The target is thiol reductase thioredoxin.

Target sequence: MYWKFIHLELKSMTGIKGVWIRDVMELNEENFDREVIRSKIPVFVFFWASWCTACKRTQEMVKKLDGEYSEKMKIHSLNVDRNFTISERYNIRGVPTFIVFVDGSETKREIGAKSKKQLEEMISEFV

Starting binder sequence: DEEQLREDEEAVREAERALRRSSSRRLRFYYRLIKPRVELARAGLTGAALGVEFPPASNLRAAIQ

Modelled complex:
Amino acid sequence: MYWKFIHLELKSMTGIKGVWIRDVMELNEENFDREVIRSKIPVFVFFWASWCTACKRTQEMVKKLDGEYSEKMKIHSLNVDRNFTISERYNIRGVPTFIVFVDGSETKREIGAKSKKQLEEMISEFV
Amino acid sequence: DEEQLREDEEAVREAERALRRSSSRRLRFYYRLIKPRVELARAGLTGAALGVEFPPASNLRAAIQ
Repeated sequence: MYWKFIHLELKSMTGIKGVWIRDVMELNEENFDREVIRSKIPVFVFFWASWCTACKRTQEMVKKLDGEYSEKMKIHSLNVDRNFTISERYNIRGVPTFIVFVDGSETKREIGAKSKKQLEEMISEFV
Repeated sequence: DEEQLREDEEAVREAERALRRSSSRRLRFYYRLIKPRVELARAGLTGAALGVEFPPASNLRAAIQ
């Protein structure tokens, strides 16, 4: 059985792909310019808050999308309670909110809880 | 229910008065999210059908401090 070899396989992939499930990067005022504004590929940003009941399920969908699209699009999240300046800049009026940035500019926005398929449709336009 | 709505409406009015004297970004942010929620609730509507959630009024009250 491969149980003993699973350890070696995970070890060899750890530096690149050893763990297929990761939390997406949390954006803040210190990294937003680098990761979104100056990004050379499209960036999908999930705006969320701790008081948002749908956002936990949405975070799981976003993690899966990150694993599926990571070379074609940056996929990040942003806590609106910790980033008032950014949240106001983009006129966030409720959560969840999803914004795609291209060349540092907002290009598409979806507001409210979405299915994974709906988020895939949003993303597929830009990959 | 109706009592909660009246309390939330009062919080919104208090925030409106505070915003005349303050440039607090936190206060402005919560006000801009919570005022529409309170208006929907007065009309008997919620953001739940649209899947949109708004901060609790307690966040607005805390920002008035």

Every structure and every shift in binding described here came from a computational model, and none was measured in an experiment.

## Mutant 1: E53L

E53L, in a loop of the binder, was predicted to weaken binding greatly. The glutamate had rested against the target's C52 and T53 and hydrogen-bonded to T53 and to the backbone of T53 and A54, while its own backbone paired with that of the target's V95. Leucine has no polar side-chain group, which may explain the loss, but the mutant could not be placed reliably enough to read its contacts.

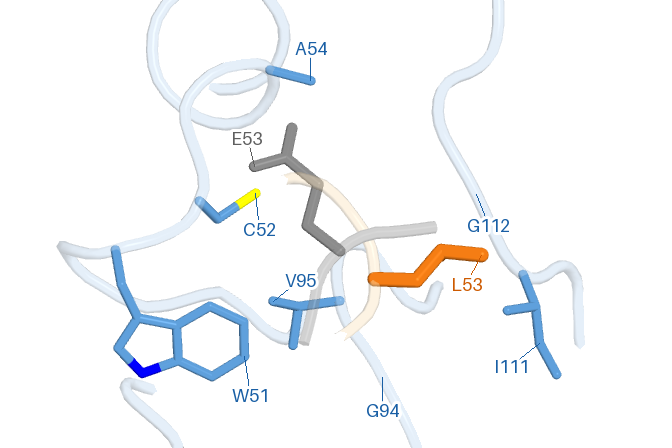
E53L near the target's W51, C52, A54 and V95, with the old side chain in gray, the new one in orange and target residues in blue. Only one of the repeated predictions is pictured each time, with dashes for its possible hydrogen bonds; the discussion ignores those that don't recur across predictions.

## Mutant 2: R25M

With R25M, in the binder's second helix, the modelled interface was about as good as before. The arginine had lain against the target's F84 and T85, with a hydrogen bond to T85 and a salt bridge to E88. Methionine only leaned on the target's E88. The binder's R28 also lost its salt bridge there, while it and R32 settled against that glutamate. Either the new packing compensated or the lost interactions were worth little. The starting design remained the best design so far.

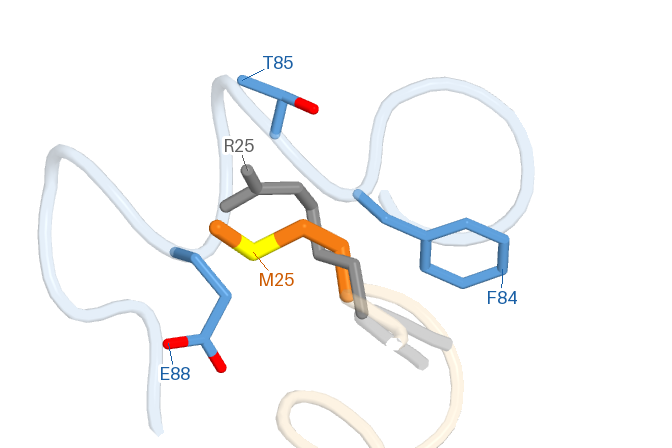
R25M beside the target's F84, T85 and E88.

## Mutant 3: E53R

E53R was expected to hurt binding. Arginine kept the backbone pairing with the target's V95 and touched its W51 and C52, but lost the glutamate's hydrogen bonds to T53 and A54. Backbone NH groups are hydrogen-bond donors, as is arginine, so this part of the target probably preferred a side chain able to accept a bond.

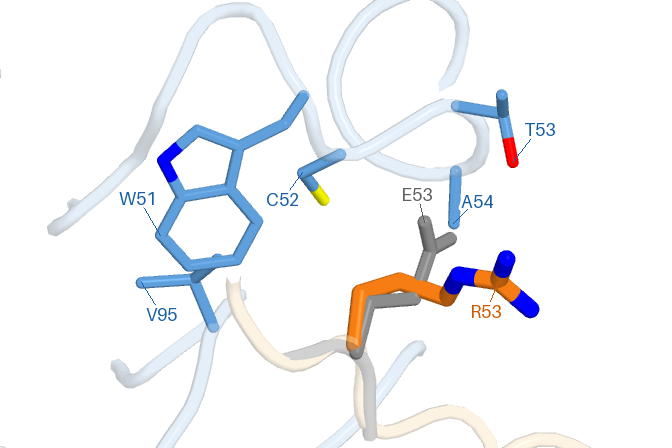
E53R with the target's W51, C52, T53, A54 and V95.

## Mutant 4: E53D

Shortening the same side chain with E53D left predicted binding essentially unchanged. Aspartate still hydrogen-bonded to the target's T53 and its backbone, and the pairing with V95 held. It gave up the bond to the target's A54 and gained contact with W51. Retaining a polar link to that threonine seemed to matter more than the exact reach of the carboxylate. With no gain, the change was not carried forward.

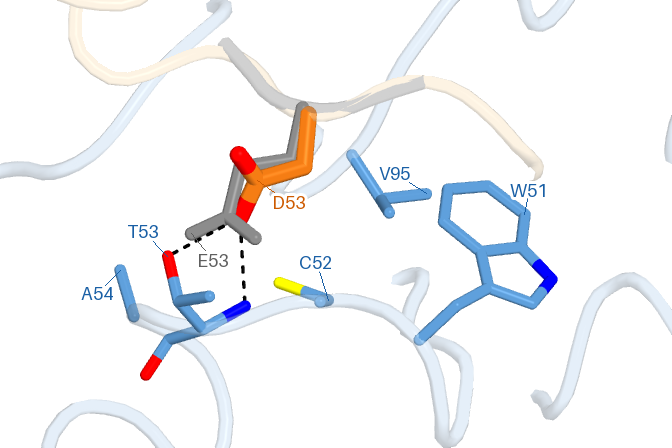
E53D among the target's W51, C52, T53, A54 and V95.

## Mutant 5: Y30V

Y30V, in the second helix, was predicted to destabilize the complex severely. The tyrosine had hydrogen-bonded to the target's D81 and rested against both D81 and F84. Valine is much shorter, lacks the hydroxyl and is less suited to a helix. Any of these could have contributed, and the model found no dependable binding arrangement from which to tell them apart.

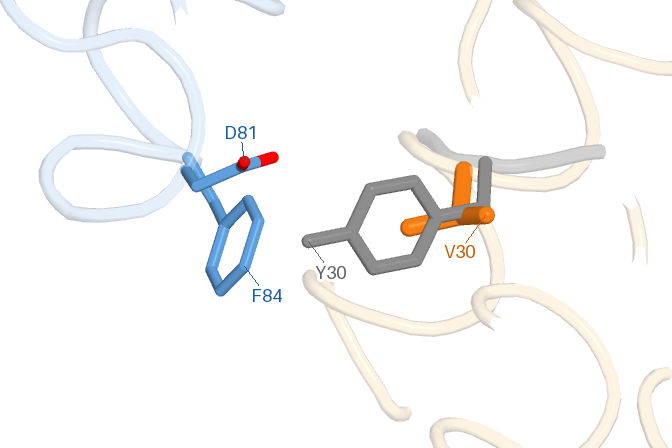
Y30V opposite the target's D81 and F84.

## Mutant 6: E53I

The modelled interface deteriorated with E53I. Isoleucine sat against the target's W51 and C52 and preserved the backbone bond to V95, but the glutamate's hydrogen bonds to the target's T53 and A54 were gone. Nonpolar contact from a branched side chain apparently did not make up for them.

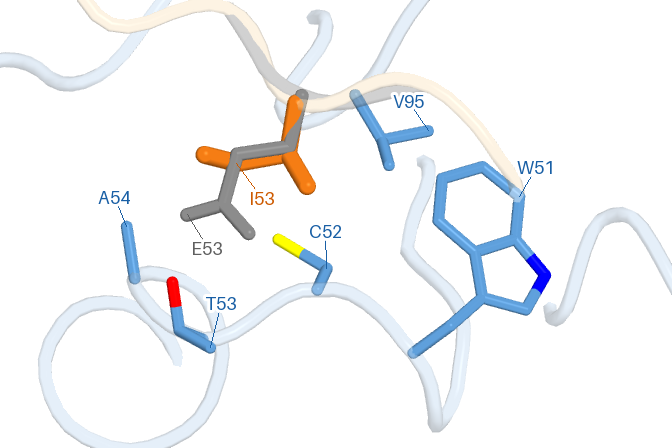
E53I next to the target's W51, C52, T53, A54 and V95.

## Mutant 7: E53M

The E53M mutant was predicted to bind far more weakly. Methionine reached the target's W51, C52 and V95 and kept the backbone pairing, yet it too made no hydrogen bond to the target's T53 or A54. That fitted the pattern of the other unfavorable changes here, although the contacts did not explain why methionine cost more than isoleucine or arginine.

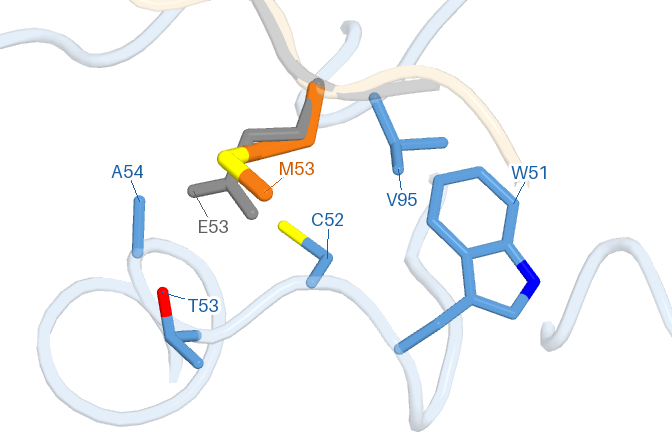
E53M shown with the target's W51, C52, T53, A54 and V95.

## Mutant 8: L33F

L33F, in the second helix, was expected to hurt binding badly. Leucine had touched only the target's R93, whereas phenylalanine spread across W51, I92, R93 and G94. At the same time, the binder's R25 and R32 lost their salt bridges to the target's E88. The ring may have been too bulky to let the helix sit as before, so that a wider local contact came with a poorer overall fit.

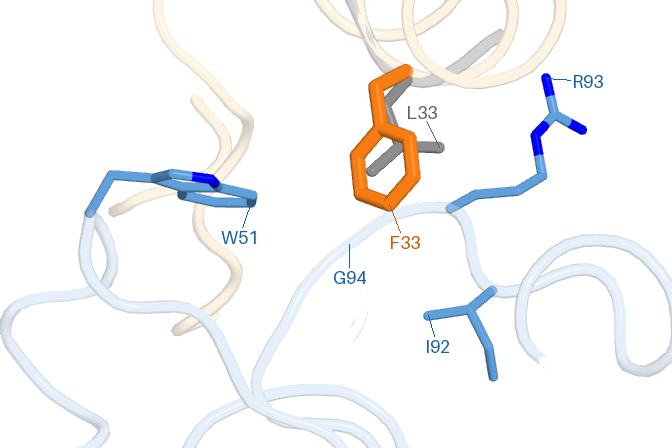
L33F against the target's W51, I92, R93 and G94.

## Mutant 9: E53Y

E53Y was predicted to stabilize the complex. Tyrosine lay against the target's W51, C52 and A54, hydrogen-bonded to T53 and maintained the backbone pairing with V95, though the glutamate's bonds to the backbone of T53 and A54 were lost. Elsewhere, the binder's R32 no longer sat close to the target's similarly charged R93.

Tyrosine probably suited this site because it combined a broad, flat packing surface with a polar group, which the aliphatic replacements could not do. The result also showed that a negative charge was not required. This mutant became the best design so far, and the following changes were made on it.

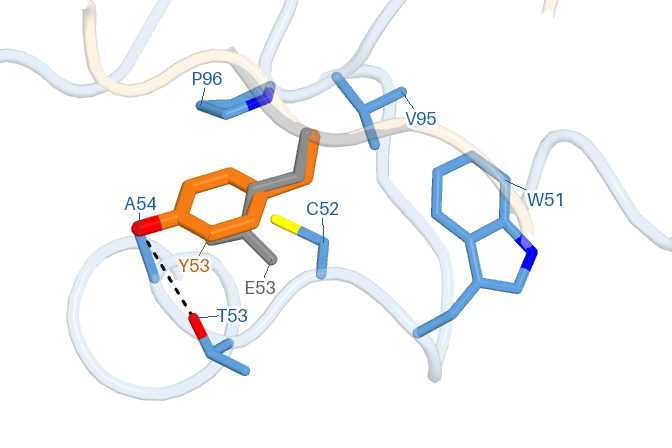
E53Y with the target's W51, C52, T53, A54, V95 and P96.

## Mutant 10: F54E

F54E, at the next position of the binder's loop, was predicted to weaken binding. Phenylalanine had covered the target's G94, whereas glutamate only grazed W51 and R93. The binder's R32 also came close to the target's R93 again, and R25 lost contact with F84. Glycine leaves a flat stretch of backbone exposed, which an aromatic ring probably covered better than a charged group that favors water.

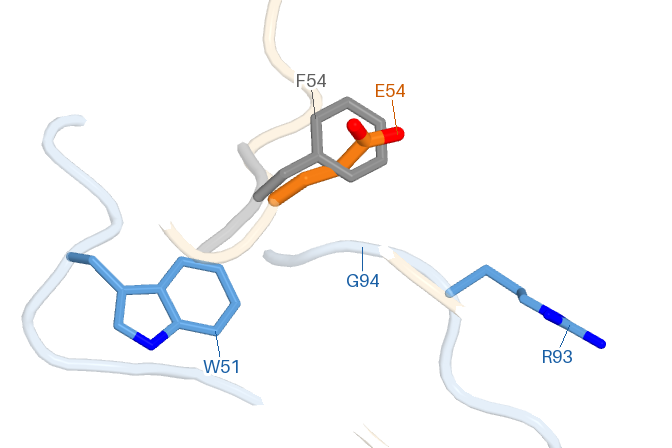
F54E near the target's W51, R93 and G94.

## Mutant 11: G51I

The modelled interface deteriorated sharply with G51I in the binder's loop. The glycine had made a backbone hydrogen bond with the target's A113. Isoleucine retained it and added contact with the target's G112 and A113, so lost contacts did not explain the result. Glycine can adopt backbone angles that are costly for a branched residue, and the loop may have needed that freedom or simply lacked room.

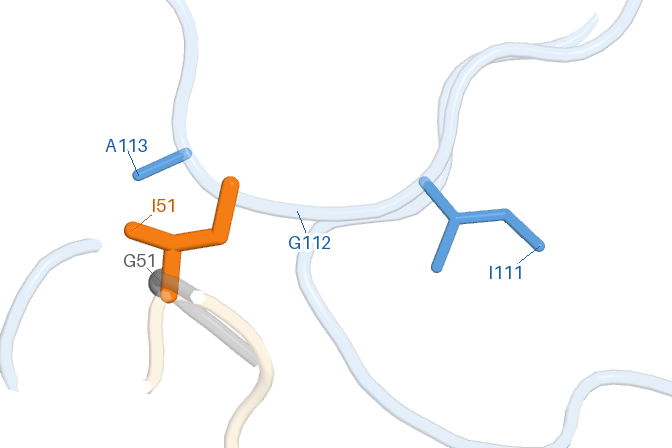
G51I beside the target's I111, G112 and A113.

## Mutant 12: L33W

L33W was predicted to destabilize the complex strongly. Where leucine had met only the target's R93, tryptophan touched W51, V80 and the stretch from I92 to V95, and hydrogen-bonded to the backbone of I92. However, the binder's R25 came away from the target's T85, and R32 lost its salt bridge to E88. As with phenylalanine, the likely reading was that a large ring crowded the site and disturbed the seating of the helix.

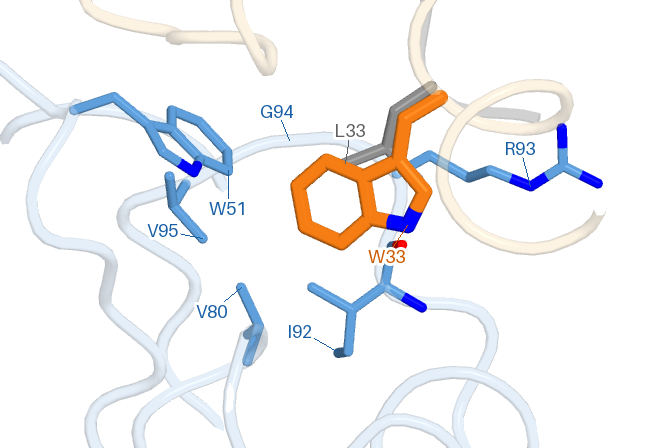
L33W among the target's W51, V80, I92, R93, G94 and V95.

## Mutant 13: R26D

Reversing a charge in the second helix with R26D was expected to hurt. Aspartate touched the target's F84 just as arginine had. The binder's R25 lost its salt bridge to the target's E88, while R32 gained a hydrogen bond to N91 but also approached the positive R93. A negative charge may have been unwelcome on a helix facing the target's acidic D81 and E88, and aspartate is also a poorer helix former than arginine.

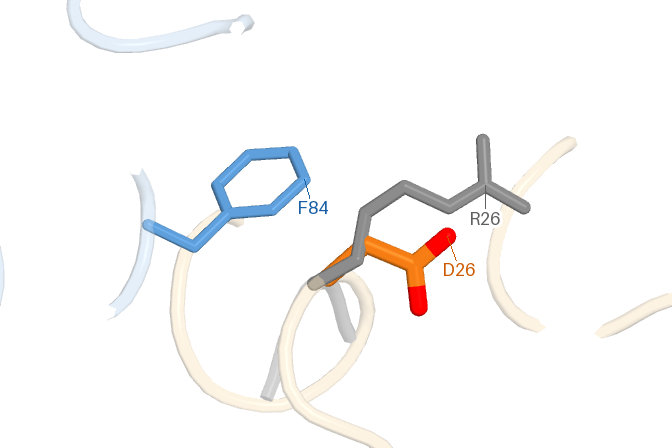
R26D next to the target's F84.

## Mutant 14: P36A

With P36A, the binder was predicted to bind more tightly. The proline, in the second helix, had made no consistent contact with the target, whereas alanine rested against the target's R93. The binder's L33 gained contact with the target's W51, and R32 hydrogen-bonded to N91. Proline interrupts a helix's backbone hydrogen bonding, so replacing it may have let this end of the helix settle more closely.

The gain came even though the binder's R25 left the target's F84 and R32 lost its salt bridge to E88. Loss of that bridge alone was therefore unlikely to explain the large penalties at binder position 33. This mutant, carrying E53Y and P36A, became the best design so far.

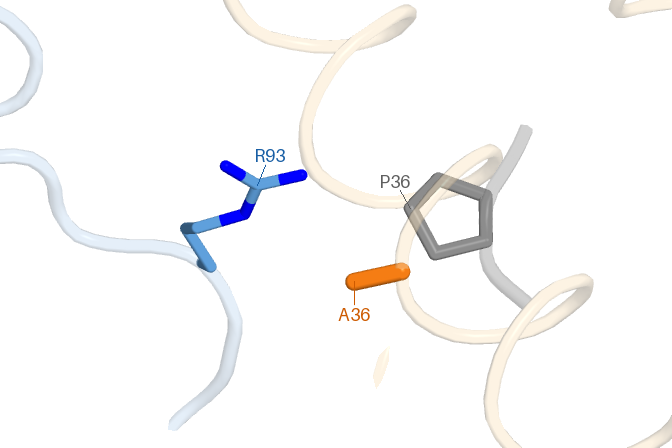
P36A beside the target's R93.

## Mutant 15: A36M

A36M made no appreciable difference to predicted binding. Methionine touched the target's R93, as alanine had, and its extra length found no further partner. Both residues sit comfortably in helices, which supported the idea that the earlier benefit came from removing proline and reaching that arginine, with side-chain size mattering little. Alanine was retained.

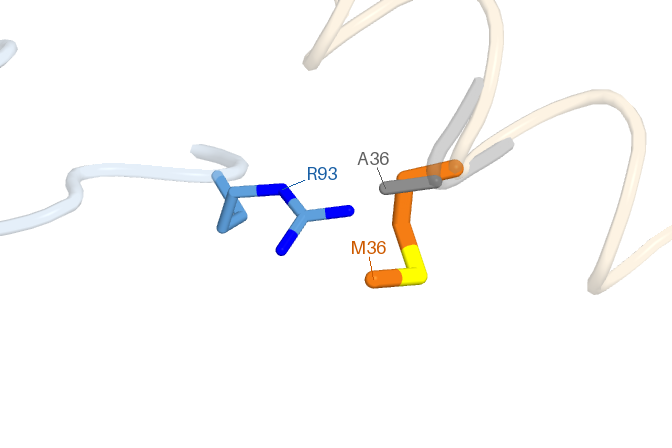
A36M against the target's R93.

## Mutant 16: P56M

The modelled interface held roughly steady with P56M in the binder's loop. Proline had rested on the target's W51, but methionine made no lasting contact, and the binder's Y30 also lost touch with the target's F84. These losses were surprisingly cheap, perhaps in part because the binder's P55 still covered that tryptophan. The change was not kept.

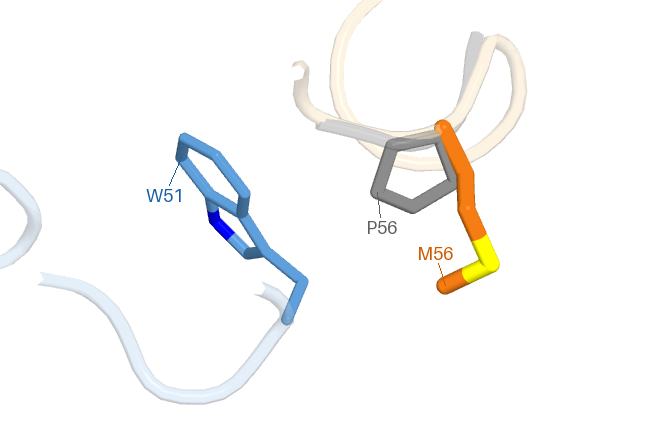
P56M near the target's W51.

## Mutant 17: Y53W

Y53W was expected neither to help nor to hurt. In the best design so far, the tyrosine lay against the target's C52, T53 and A54 and paired with the V95 backbone, although its hydrogen bond to T53 was no longer evident. Tryptophan kept the backbone pairing, hydrogen-bonded to the target's T53 and touched W51, C52, A54 and P96, while the binder's V52 lost contact with the target's I111.

The two aromatic residues thus appeared interchangeable. Since tyrosine did as well without a persistent bond to the threonine, ring packing probably supplied much of their value. Tyrosine stayed in place.

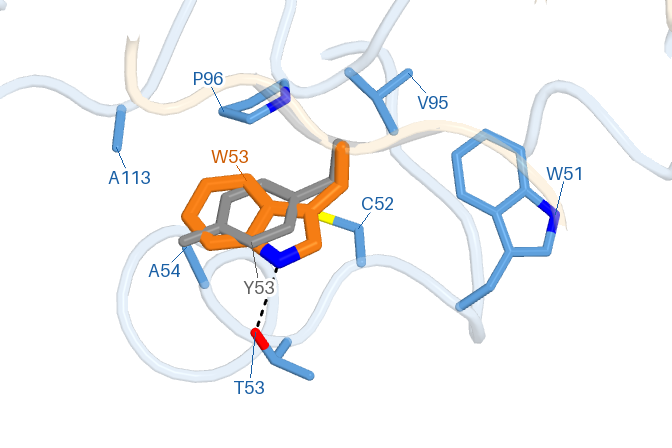
Y53W with the target's W51, C52, T53, A54, V95, P96 and A113.

## Mutant 18: R28Y

Predicted binding stayed about level after R28Y in the second helix. Arginine had both leaned on the target's E88 and formed a salt bridge with it, and tyrosine kept only the packing. The binder's R32 gained a hydrogen bond to the backbone of the target's I92, which may have offset the loss. As with R25M, an individual salt bridge to this glutamate appeared dispensable. The best design so far kept its arginine.

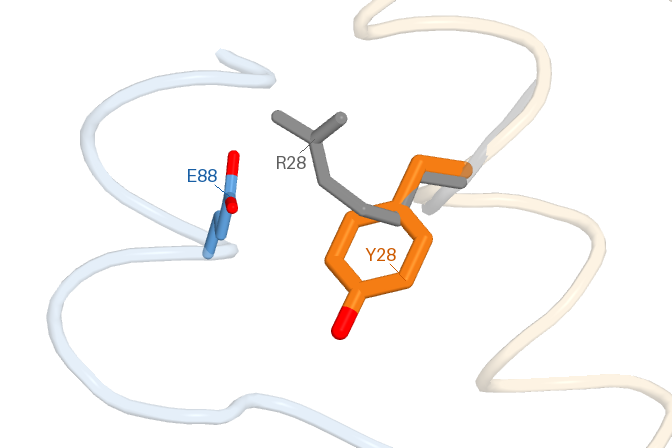
R28Y opposite the target's E88.

## Mutant 19: F29L

F29L, also in the second helix, was predicted to weaken binding drastically. Phenylalanine had nestled against the target's V80, F84 and S87. The leucine mutant gave no trustworthy model of the complex, so its contacts were unknown. Because leucine is also hydrophobic, the size and flat shape of the ring were probably what this patch needed. The change was not adopted.

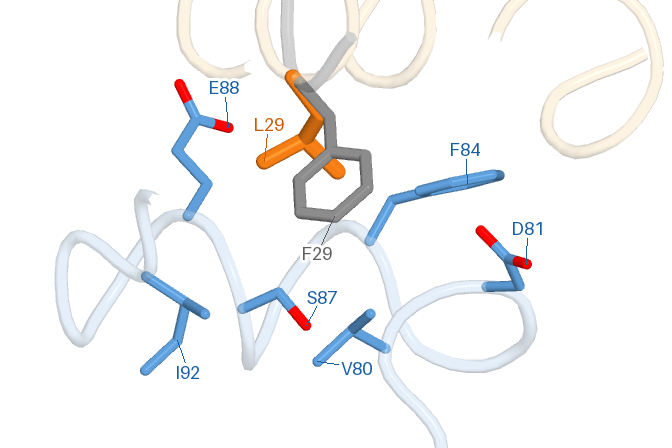
F29L, laid onto the earlier design's pose, with the target's V80, D81, F84, S87, E88 and I92.

## The final design and the target's preferences

The best design overall was mutant 14, which carried E53Y and P36A. It was predicted to bind far more tightly than the starting design, and its interface was modelled with confidence.

Final binder sequence: DEEQLREDEEAVREAERALRRSSSRRLRFYYRLIKARVELARAGLTGAALGVYFPPASNLRAAIQ

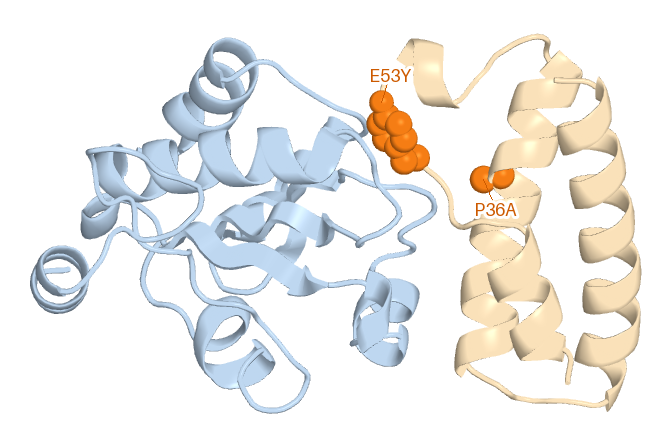
The whole final complex, with the target in pale blue, the binder in pale orange and the side chains that differ from the start as orange spheres.

On the binder's second helix, the predictions favored aromatic anchors: F29 against the target's V80, F84 and S87, and Y30 against F84 with a hydrogen bond to D81. The smaller aliphatic replacements at these positions were heavily penalized. Binder position 33 showed the opposite preference, with leucine beside the target's W51 and R93 faring far better than phenylalanine or tryptophan despite their wider contacts. At binder position 36, alanine or methionine touching the target's R93 was preferred to proline. The binder's R25 and R28 each tolerated an uncharged replacement, but aspartate in place of R26 was disfavored.

In the binder's loop, the predictions favored preserving the backbone bonds from position 51 to the target's A113 and from position 53 to its V95. Position 51 did far better as glycine than as isoleucine, position 54 preferred phenylalanine to glutamate over the target's G94, and position 56 was more forgiving. At binder position 53, against the target's C52, T53 and A54, the modelled preference was for tyrosine or tryptophan, then for an acidic residue able to hydrogen-bond to the threonine, with leucine, isoleucine, methionine and arginine best avoided.